The target was a plasmid stabilization protein from Gammaproteobacteria incertae sedis.

Target sequence: MNHYKAVFSQNAVDGLLEISDYIALDKPVKAGSFVKELTTSLKKTLSIFPYSGKVVENLDLDKEIRIFSHGSYNNYYRVLDGKQTVEVLFIFNASRDIDSLITSL

Starting nanobody, numbered sequentially along the chain: QVQLVETGGGLVQPGGSLRLSCTASGFISLFSELNWVRQAPGKGLEWLSGILTFGGSAYYADSVKGRFTISRDNAKNTLYLQMNSLQPDDTAVYFCAKEDFLRFEPDNPEEQYIWGQGTQVTVSS

Predicted structure:
């Protein structure tokens, strides 16, 4: 079975750091294990099932962005078939309104 | 690229102690796990302990819990394994290893994991 690569954009890395810092304000030990759990879950699922995330509705042309949810966090990603790669673009808490951030891409 | 070098192995009597060191040359990314793994003669790899670079959480296999302690010195870029109450079946080559959480390369697994060359620990009378 061929697996897709999984890579994280700088925006996604910054998002992971922001989430980790937020959790660490109250639970510093949990902040580290959370990142391991989230990234492991994302890579394990999306490398095998790259199209399993729901397509983000109401975006303009040129990009198909999908969501993979882990706990209360949404991972916004795209599939690059020519490179057999899943690229994680953003990671945000699910309560965050991201429509304006995504439309500015 | 990070290179990992283990030191501190040697011959010790049963019940003795050793402290292994693993020094990293190069940058260790914030979202990684640093691990100790061993391979006894004629056996497969056995994961022993890991520590997260962010947050500092430490984890242990049941076989070594209570006897082994993992720790880091960030200023020296060094990972340690304190091994107490050593027994002959602890005889093995001990490796340190790094896993980068932000990479998954099924066609290039070496970019996901970095291994040291190992240090021999022998426990005998």
């Amino acid at each position: 079975m061929n697996h897709y690569k999984a890579v994280f954009s700088q925006n996604a890395v910054d998002g992971l750091l922001e989430i980790s810092d937020y959790i660490a304000l109250d639970k510093p030990v949990k902040a580290g294990s959370f990142v391991k759990e989230l990234t492991t879950s994302l890579k394990k699922t999306l490398s095998i099932f790259p199209y399993s995330g729901k397509v983000v509705e109401n975006l303009d042309l040129d990009k198909e962005i999908r969501i993979f949810s882990h706990g209360s966090y949404n991972n916004y990603y795209r599939v690059l078939d020519g490179k057999q790669t899943v690229e994680v673009l953003f990671i945000f808490n699910a309560s965050r309104d991201i429509d304006s951030l995504i439309t500015s891409l | 690229q990070v290179q990992l070098v283990e030191t501190g192995g040697g011959l010790v009597q049963p019940g003795g102690s050793l402290r292994l060191s693993c020094t990293a040359s190069g940058f260790i990314s914030l979202f990684s796990e640093l691990n100790w793994v061993r391979q006894a003669p004629g056996k497969g790899l056995e994961w022993l302990s890991g520590i997260l670079t962010f947050g500092g959480s430490a984890y242990y296999a049941d076989s070594v819990k209570g006897r082994f302690t993992i720790s880091r010195d960030n200023a020296k870029n060094t990972l340690y394994l304190q091994m107490n109450s050593l027994q002959p079946d602890d005889t093995a080559v001990y490796f340190c290893a790094k896993e980068d959480f932000l990479r998954f390369e099924p066609d290039n697994p070496e970019e996901q994991y970095i291994w040291g060359q190992g240090t021999q620990v022998t426990v005998s009378s």

All structures and outcomes described here were computed from models of the binding interface, and none was measured.

In the first round, the swap S57N in the binder's CDR2 gave a predicted gain. Serine had only grazed target V29, whereas the longer asparagine hydrogen-bonded to the V29 backbone and rested against G32 in the same helix. Its extra reach probably accounted for the gain. This variant became the parent, the best design so far and the basis for further swaps.

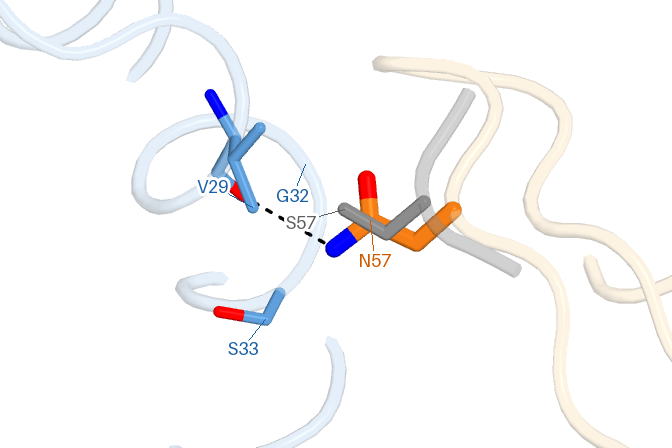
S57N beside target V29, G32 and S33, with the old side chain in gray, the new one in orange and target residues in blue. Each close-up shows one of several predicted models, with close polar atoms joined by dashes; the text counts only contacts that most of the models share.

F104V, in CDR3, produced a large predicted loss. The parent's phenylalanine lay against target A6, K43 and S47, but the valine variant could not be placed reliably on the target. With no dependable contacts to compare, the cause remained open.

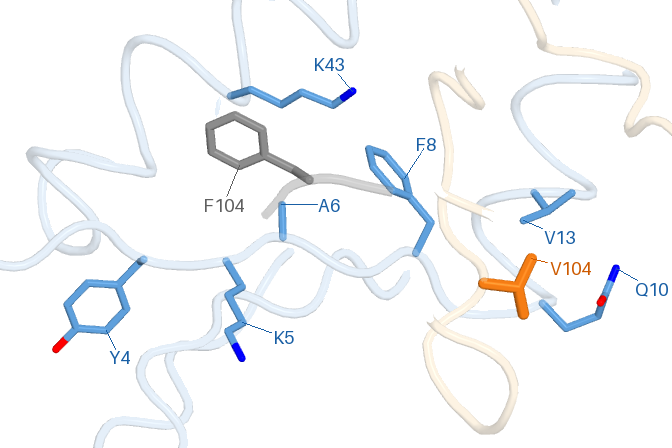
F104V laid onto the parent's pose, near target K5, A6, F8 and K43.

The CDR2 swap L52I left the prediction essentially unchanged. Isoleucine covered target G32 as leucine had, although binder F104 lost its contact with target A6. Glycine leaves a helix surface exposed, and either aliphatic side chain seemed able to sit there. The parent kept L52.

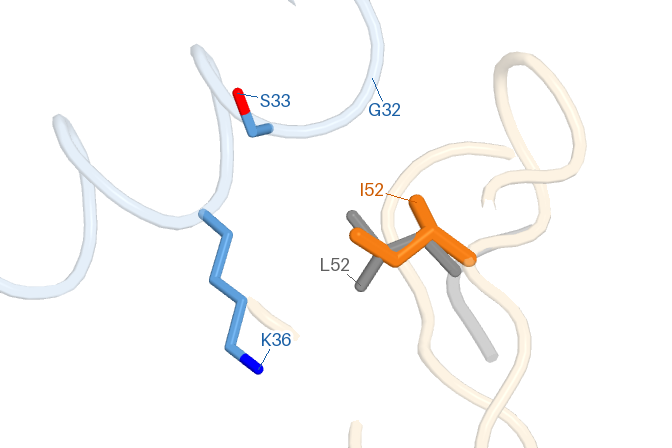
L52I with target G32, S33 and K36.

Round four tested F104N and returned a predicted loss. A small amide replaced the ring that had touched target A6, K43 and S47, and no trustworthy binding arrangement emerged to show why it fared worse.

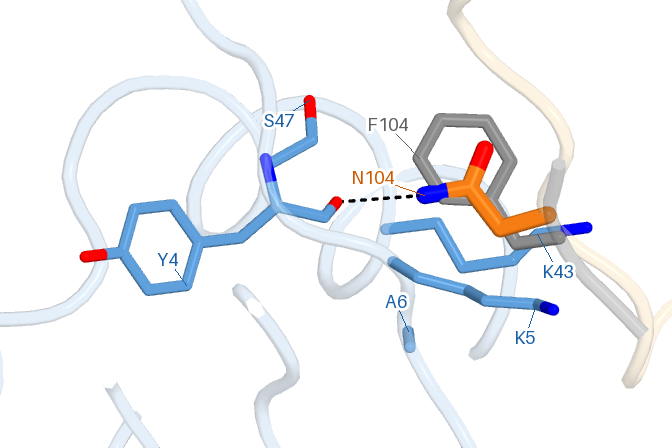
F104N among target K5, A6, K43 and S47.

A predicted gain followed from F101L in CDR3. Phenylalanine had contacted target K36 and T39; leucine kept the K36 contact and made a backbone hydrogen bond to target K43. Elsewhere, binder L30 met target L17, binder L52 reached target K36, and binder E99 formed a salt bridge with target K43. The less bulky hydrophobic side chain may have let the loops settle more closely against the helices. This variant became the parent.

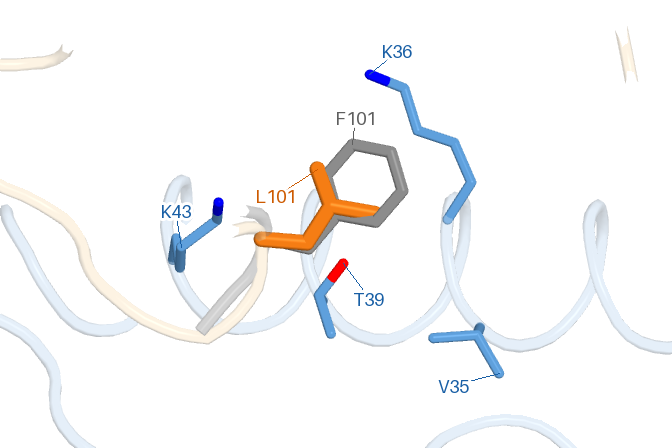
F101L alongside target K36, T39 and K43.

N57W, in CDR2, brought a large predicted loss. Tryptophan spread over target P28, V29, A31 and G32 and hydrogen-bonded to the P28 backbone, but it gave up asparagine's bonds to the V29 backbone and S33. In CDR3, F104 also lost its packing against target A6, and binder P106 left target Y4. The broader footprint apparently could not replace well-placed polar contacts, and the bulky ring may have shifted the binder.

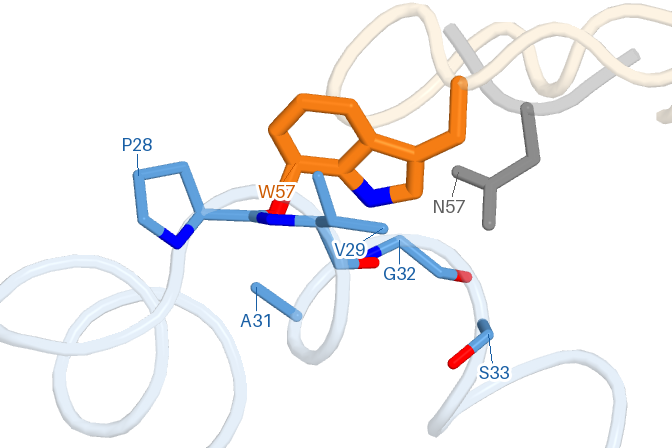
N57W with target P28, V29, A31, G32 and S33.

With P106Y in CDR3, the result was a large predicted loss. Proline had nestled against target H3, Y4 and K5, of which tyrosine retained only H3. The backbone-to-backbone hydrogen bond between binder F104 and target A6 also disappeared. Proline's rigid ring probably helped hold the loop alongside the target's N-terminal strand.

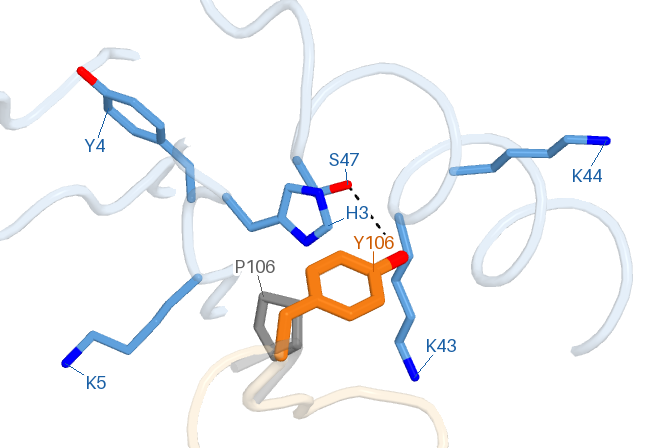
P106Y near target H3, Y4, K5 and S47.

Round eight introduced L52D in CDR2, for a large predicted loss. Leucine had covered target G32 and K36, while the aspartate variant had no well-defined position on the target. Despite the nearby lysine, a carboxylate was probably too costly to strip of water at this packed site.

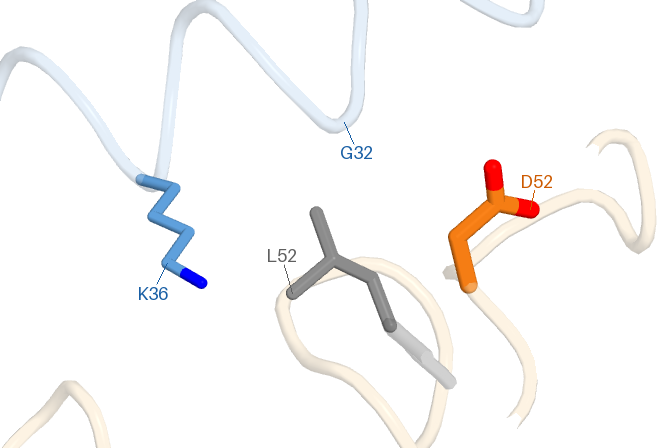
L52D beside target G32 and K36.

In CDR1, F31L led to a large predicted loss. Phenylalanine spanned a hydrophobic patch formed by the target's helical residues L16, L17 and V35, but leucine reached only L17. CDR3 suffered too, losing the E99 salt bridge to target K43, the L102 contact with target V13 and the F104 backbone bond to target A6. This suggested that the larger aromatic side chain helped seat the whole binder.

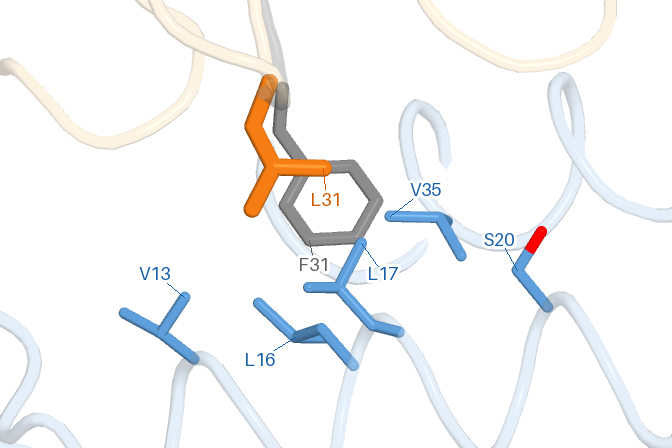
F31L with target V13, L16, L17, S20 and V35.

The CDR3 swap F104P was predicted to be roughly neutral. Proline, which has no backbone NH to donate, lost the hydrogen bond to target A6 and touched K5 in place of A6, K43 and S47. Its neighbors rearranged: binder R103 made a backbone hydrogen bond to target K43, binder E105 moved from target K5 to K43, and binder D107 formed a salt bridge with target K5. These additions may have offset the losses, which included the binder's E99 salt bridge and its P106 contact with target H3. The parent was retained.

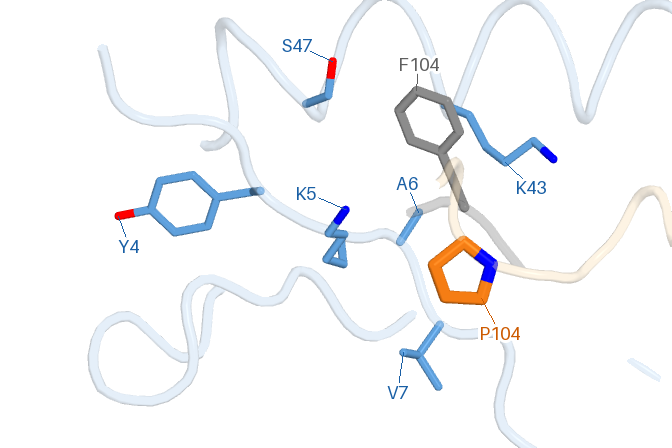
F104P among target K5, A6, V7, K43 and S47.

L101T, also in CDR3, caused a large predicted loss. Leucine had leaned on target K36 while its backbone bonded to K43, and with threonine the complex could not be modelled with any certainty. Since phenylalanine and leucine had both been accommodated, threonine was plausibly too short or too polar to lie along the lysine's hydrocarbon stem.

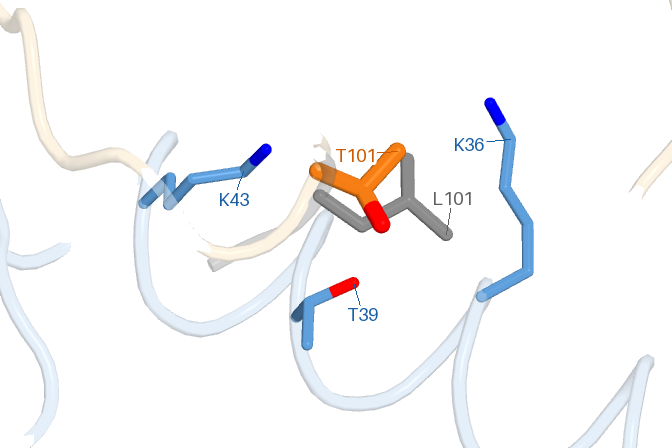
L101T laid onto the parent's pose, beside target K36, T39 and K43.

Round twelve made the CDR3 swap F104S and yielded a predicted gain. Serine hydrogen-bonded to the target A6 backbone and contacted K5, A6 and K43, giving up the ring's contact with S47. Binder R103 added a backbone bond to target K43 and binder Y59 met target K36, while the binder's E105 and P106 lost packing against target K5 and Y4, respectively. A compact residue able to bond to the strand may have fitted especially well, though the contacts did not explain why valine and asparagine fared so differently. The serine variant became the parent.

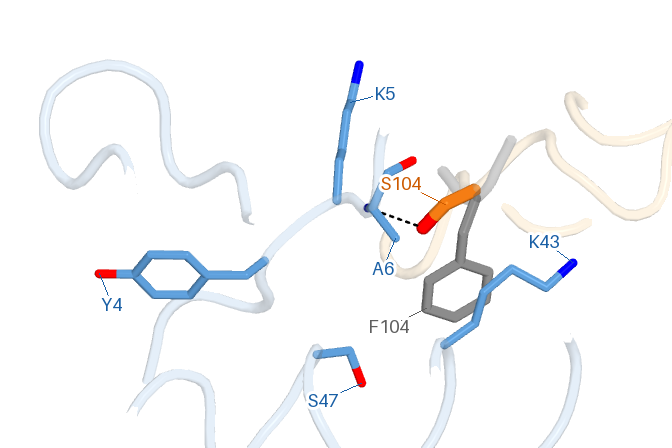
F104S with target Y4, K5, A6, K43 and S47.

A large predicted loss came with P106S in the same loop. Proline had touched target H3, K5 and S47, whereas serine held no lasting contact. Binder S104 lost its packing against target A6 and K43, and binder R103 lost its backbone bond. New contacts from the binder's D100, L101 and L102 did not compensate. Both a large and a small replacement had now done poorly, which pointed to a need for proline's shape and rigidity.

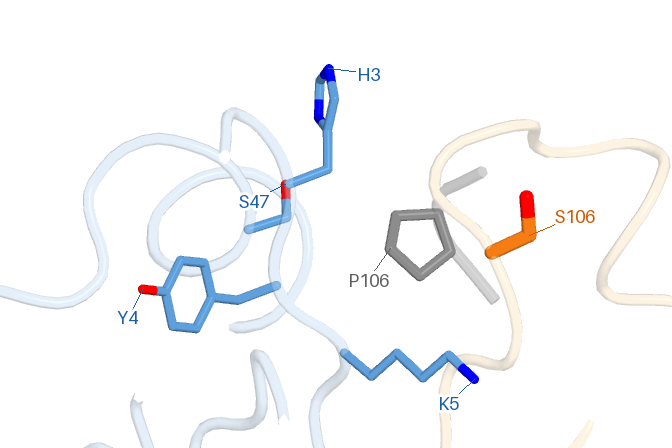
P106S near target H3, Y4, K5 and S47.

L52N in CDR2 registered a large predicted loss. Where leucine had rested on target G32 and K36, asparagine left the binder without a dependable placement. This uncharged counterpart of aspartate did similarly badly, so the loss of hydrophobic bulk was a likelier cause than charge alone.

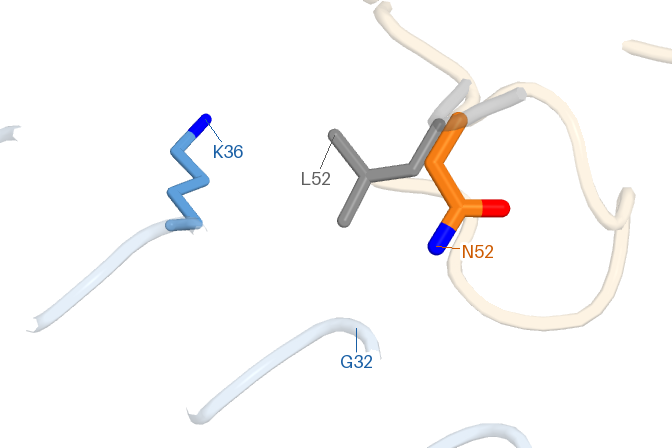
L52N laid onto the parent's pose, with target G32 and K36.

Round fifteen repeated the CDR1 swap F31L on the parent carrying S104, and the outcome was a predicted loss. Leucine reached target L16 and L17 this time but still missed V35. In CDR2, L52 parted from target K36, F54 from target A31, and N57 from its hydrogen bond with target S33. The penalty was milder than before, yet in both backgrounds leucine seemed too small to span the patch.

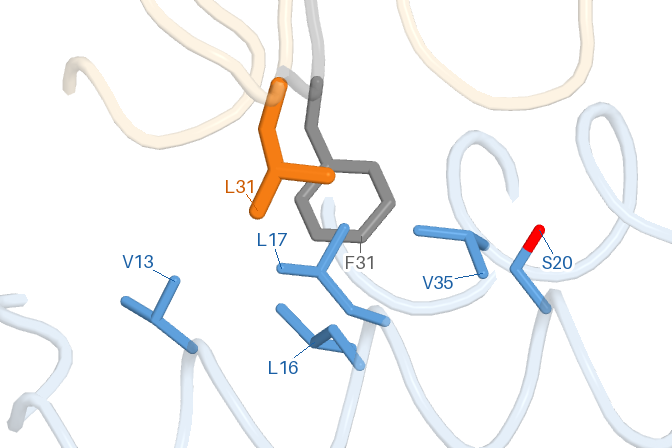
F31L beside target V13, L16, L17, S20 and V35.

F54Q, in CDR2, made no appreciable difference to the prediction. Glutamine preserved the ring's contacts with target A31 and G32 but not V35. Binder D107 picked up target H3, while binder L30 lost target L17 and binder N57 lost its packing against target V29 and G32. An aromatic ring thus appeared dispensable here, but the swap was not carried forward.

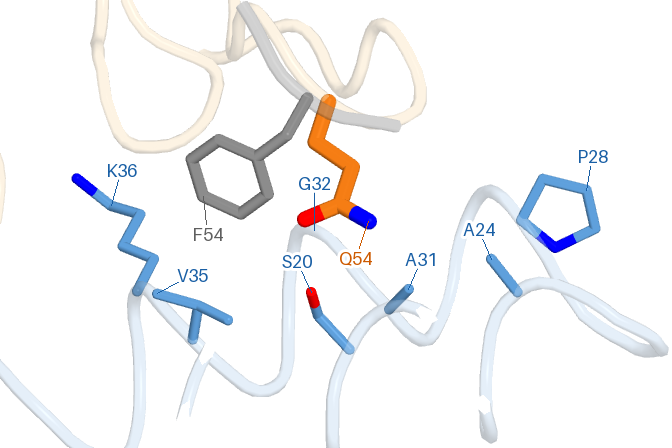
F54Q among target S20, A31, G32 and V35.

At the same position, F54T resulted in a large predicted loss. Phenylalanine had lain across target A31, G32 and V35, and the threonine variant settled into no convincing complex. Polarity alone was an unlikely cause, given that glutamine was tolerated; threonine may have lacked the reach to pack against the helix.

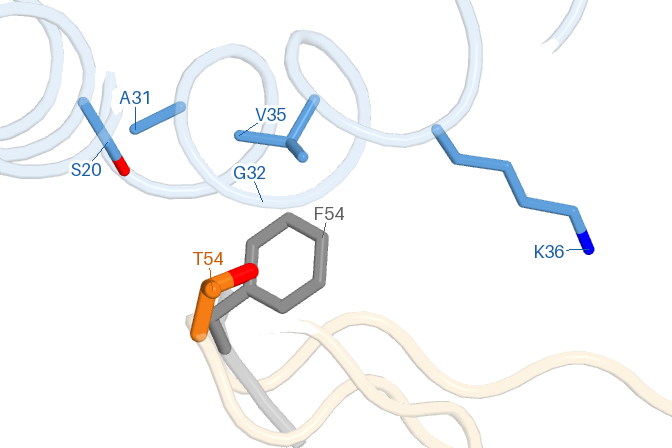
F54T with target S20, A31, G32, V35 and K36.

Round eighteen tried F54I, which delivered a predicted gain. Isoleucine kept only the contact with target V35, while binder L30 lost target L17 and binder L101 lost target K36, so the contacts did not readily explain the result. Being longer and more hydrophobic than threonine, and more compact than phenylalanine, isoleucine may have fitted V35 better. This variant became the parent.

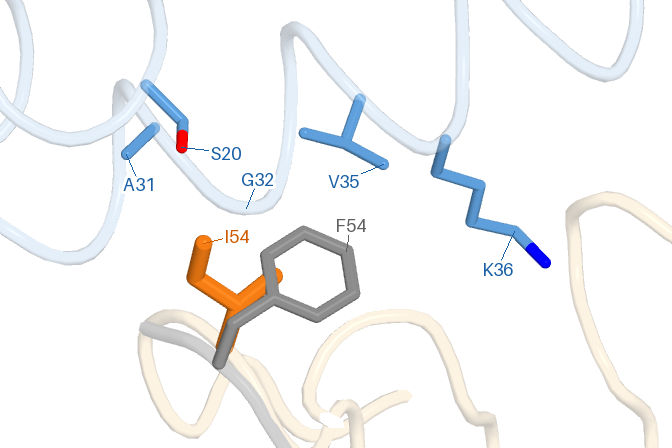
F54I with target S20, A31, G32, V35 and K36.

The CDR2 swap L52T gave a large predicted loss. Threonine still touched target K36 but no longer covered G32. Binder N57 also lost its hydrogen bond to target S33, and binder L102 its contact with target V13. Because the similarly branched isoleucine had been tolerated, threonine's smaller size and polar hydroxyl were the probable causes. The parent kept leucine.

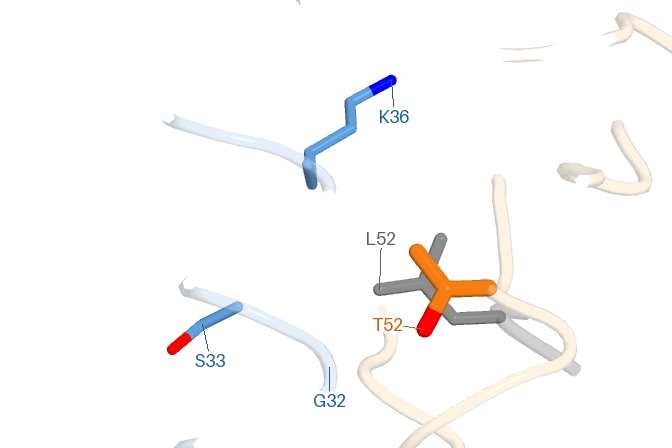
L52T beside target G32, S33 and K36.

The best design overall combined F54I, S57N, F101L and F104S. It showed a large predicted gain over the starting nanobody, and its interface was modelled with confidence.

Final sequence: QVQLVETGGGLVQPGGSLRLSCTASGFISLFSELNWVRQAPGKGLEWLSGILTIGGNAYYADSVKGRFTISRDNAKNTLYLQMNSLQPDDTAVYFCAKEDLLRSEPDNPEEQYIWGQGTQVTVSS

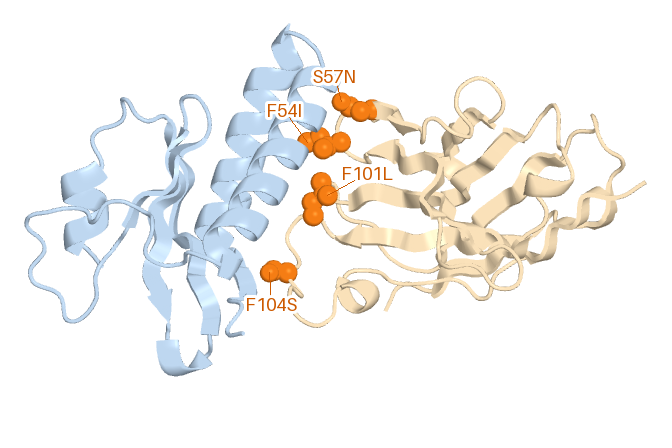
The whole final complex, with the target in pale blue, the binder in pale orange and the side chains that differ from the start as orange spheres.

Taken together, the predictions favored a binder that laid well-sized hydrophobic side chains on the target's helices. These were an aromatic F31 across target L16, L17 and V35, leucine or isoleucine at binder position 52 over target G32, isoleucine at 54 against target V35, and leucine at 101. Binder position 57 did best with asparagine, whose amide could bond to the target's V29 backbone and S33. Along the target's N-terminal strand, the predictions preferred a small serine at binder position 104, bonded to the target A6 backbone, and a rigid proline at 106 against target H3, K5 and S47.

Other contacts supported the final model but were never tested by a swap. Binder L102 sat on target F8 and V13, and binder E33, E99 and E105 formed salt bridges with target K36, K43 and K5, respectively. Target K43 also bonded to the CDR3 backbone at R103, as it did at L101.

On the binder, the predictions disfavored short polar residues at 52, threonine at 54 or 101, leucine at 31, tryptophan at 57, valine or asparagine at 104, and tyrosine or serine in place of P106. Fit appeared to matter more than bulk, since phenylalanine was worth keeping at 31 but was bettered by a particular smaller residue at each of 54, 101 and 104.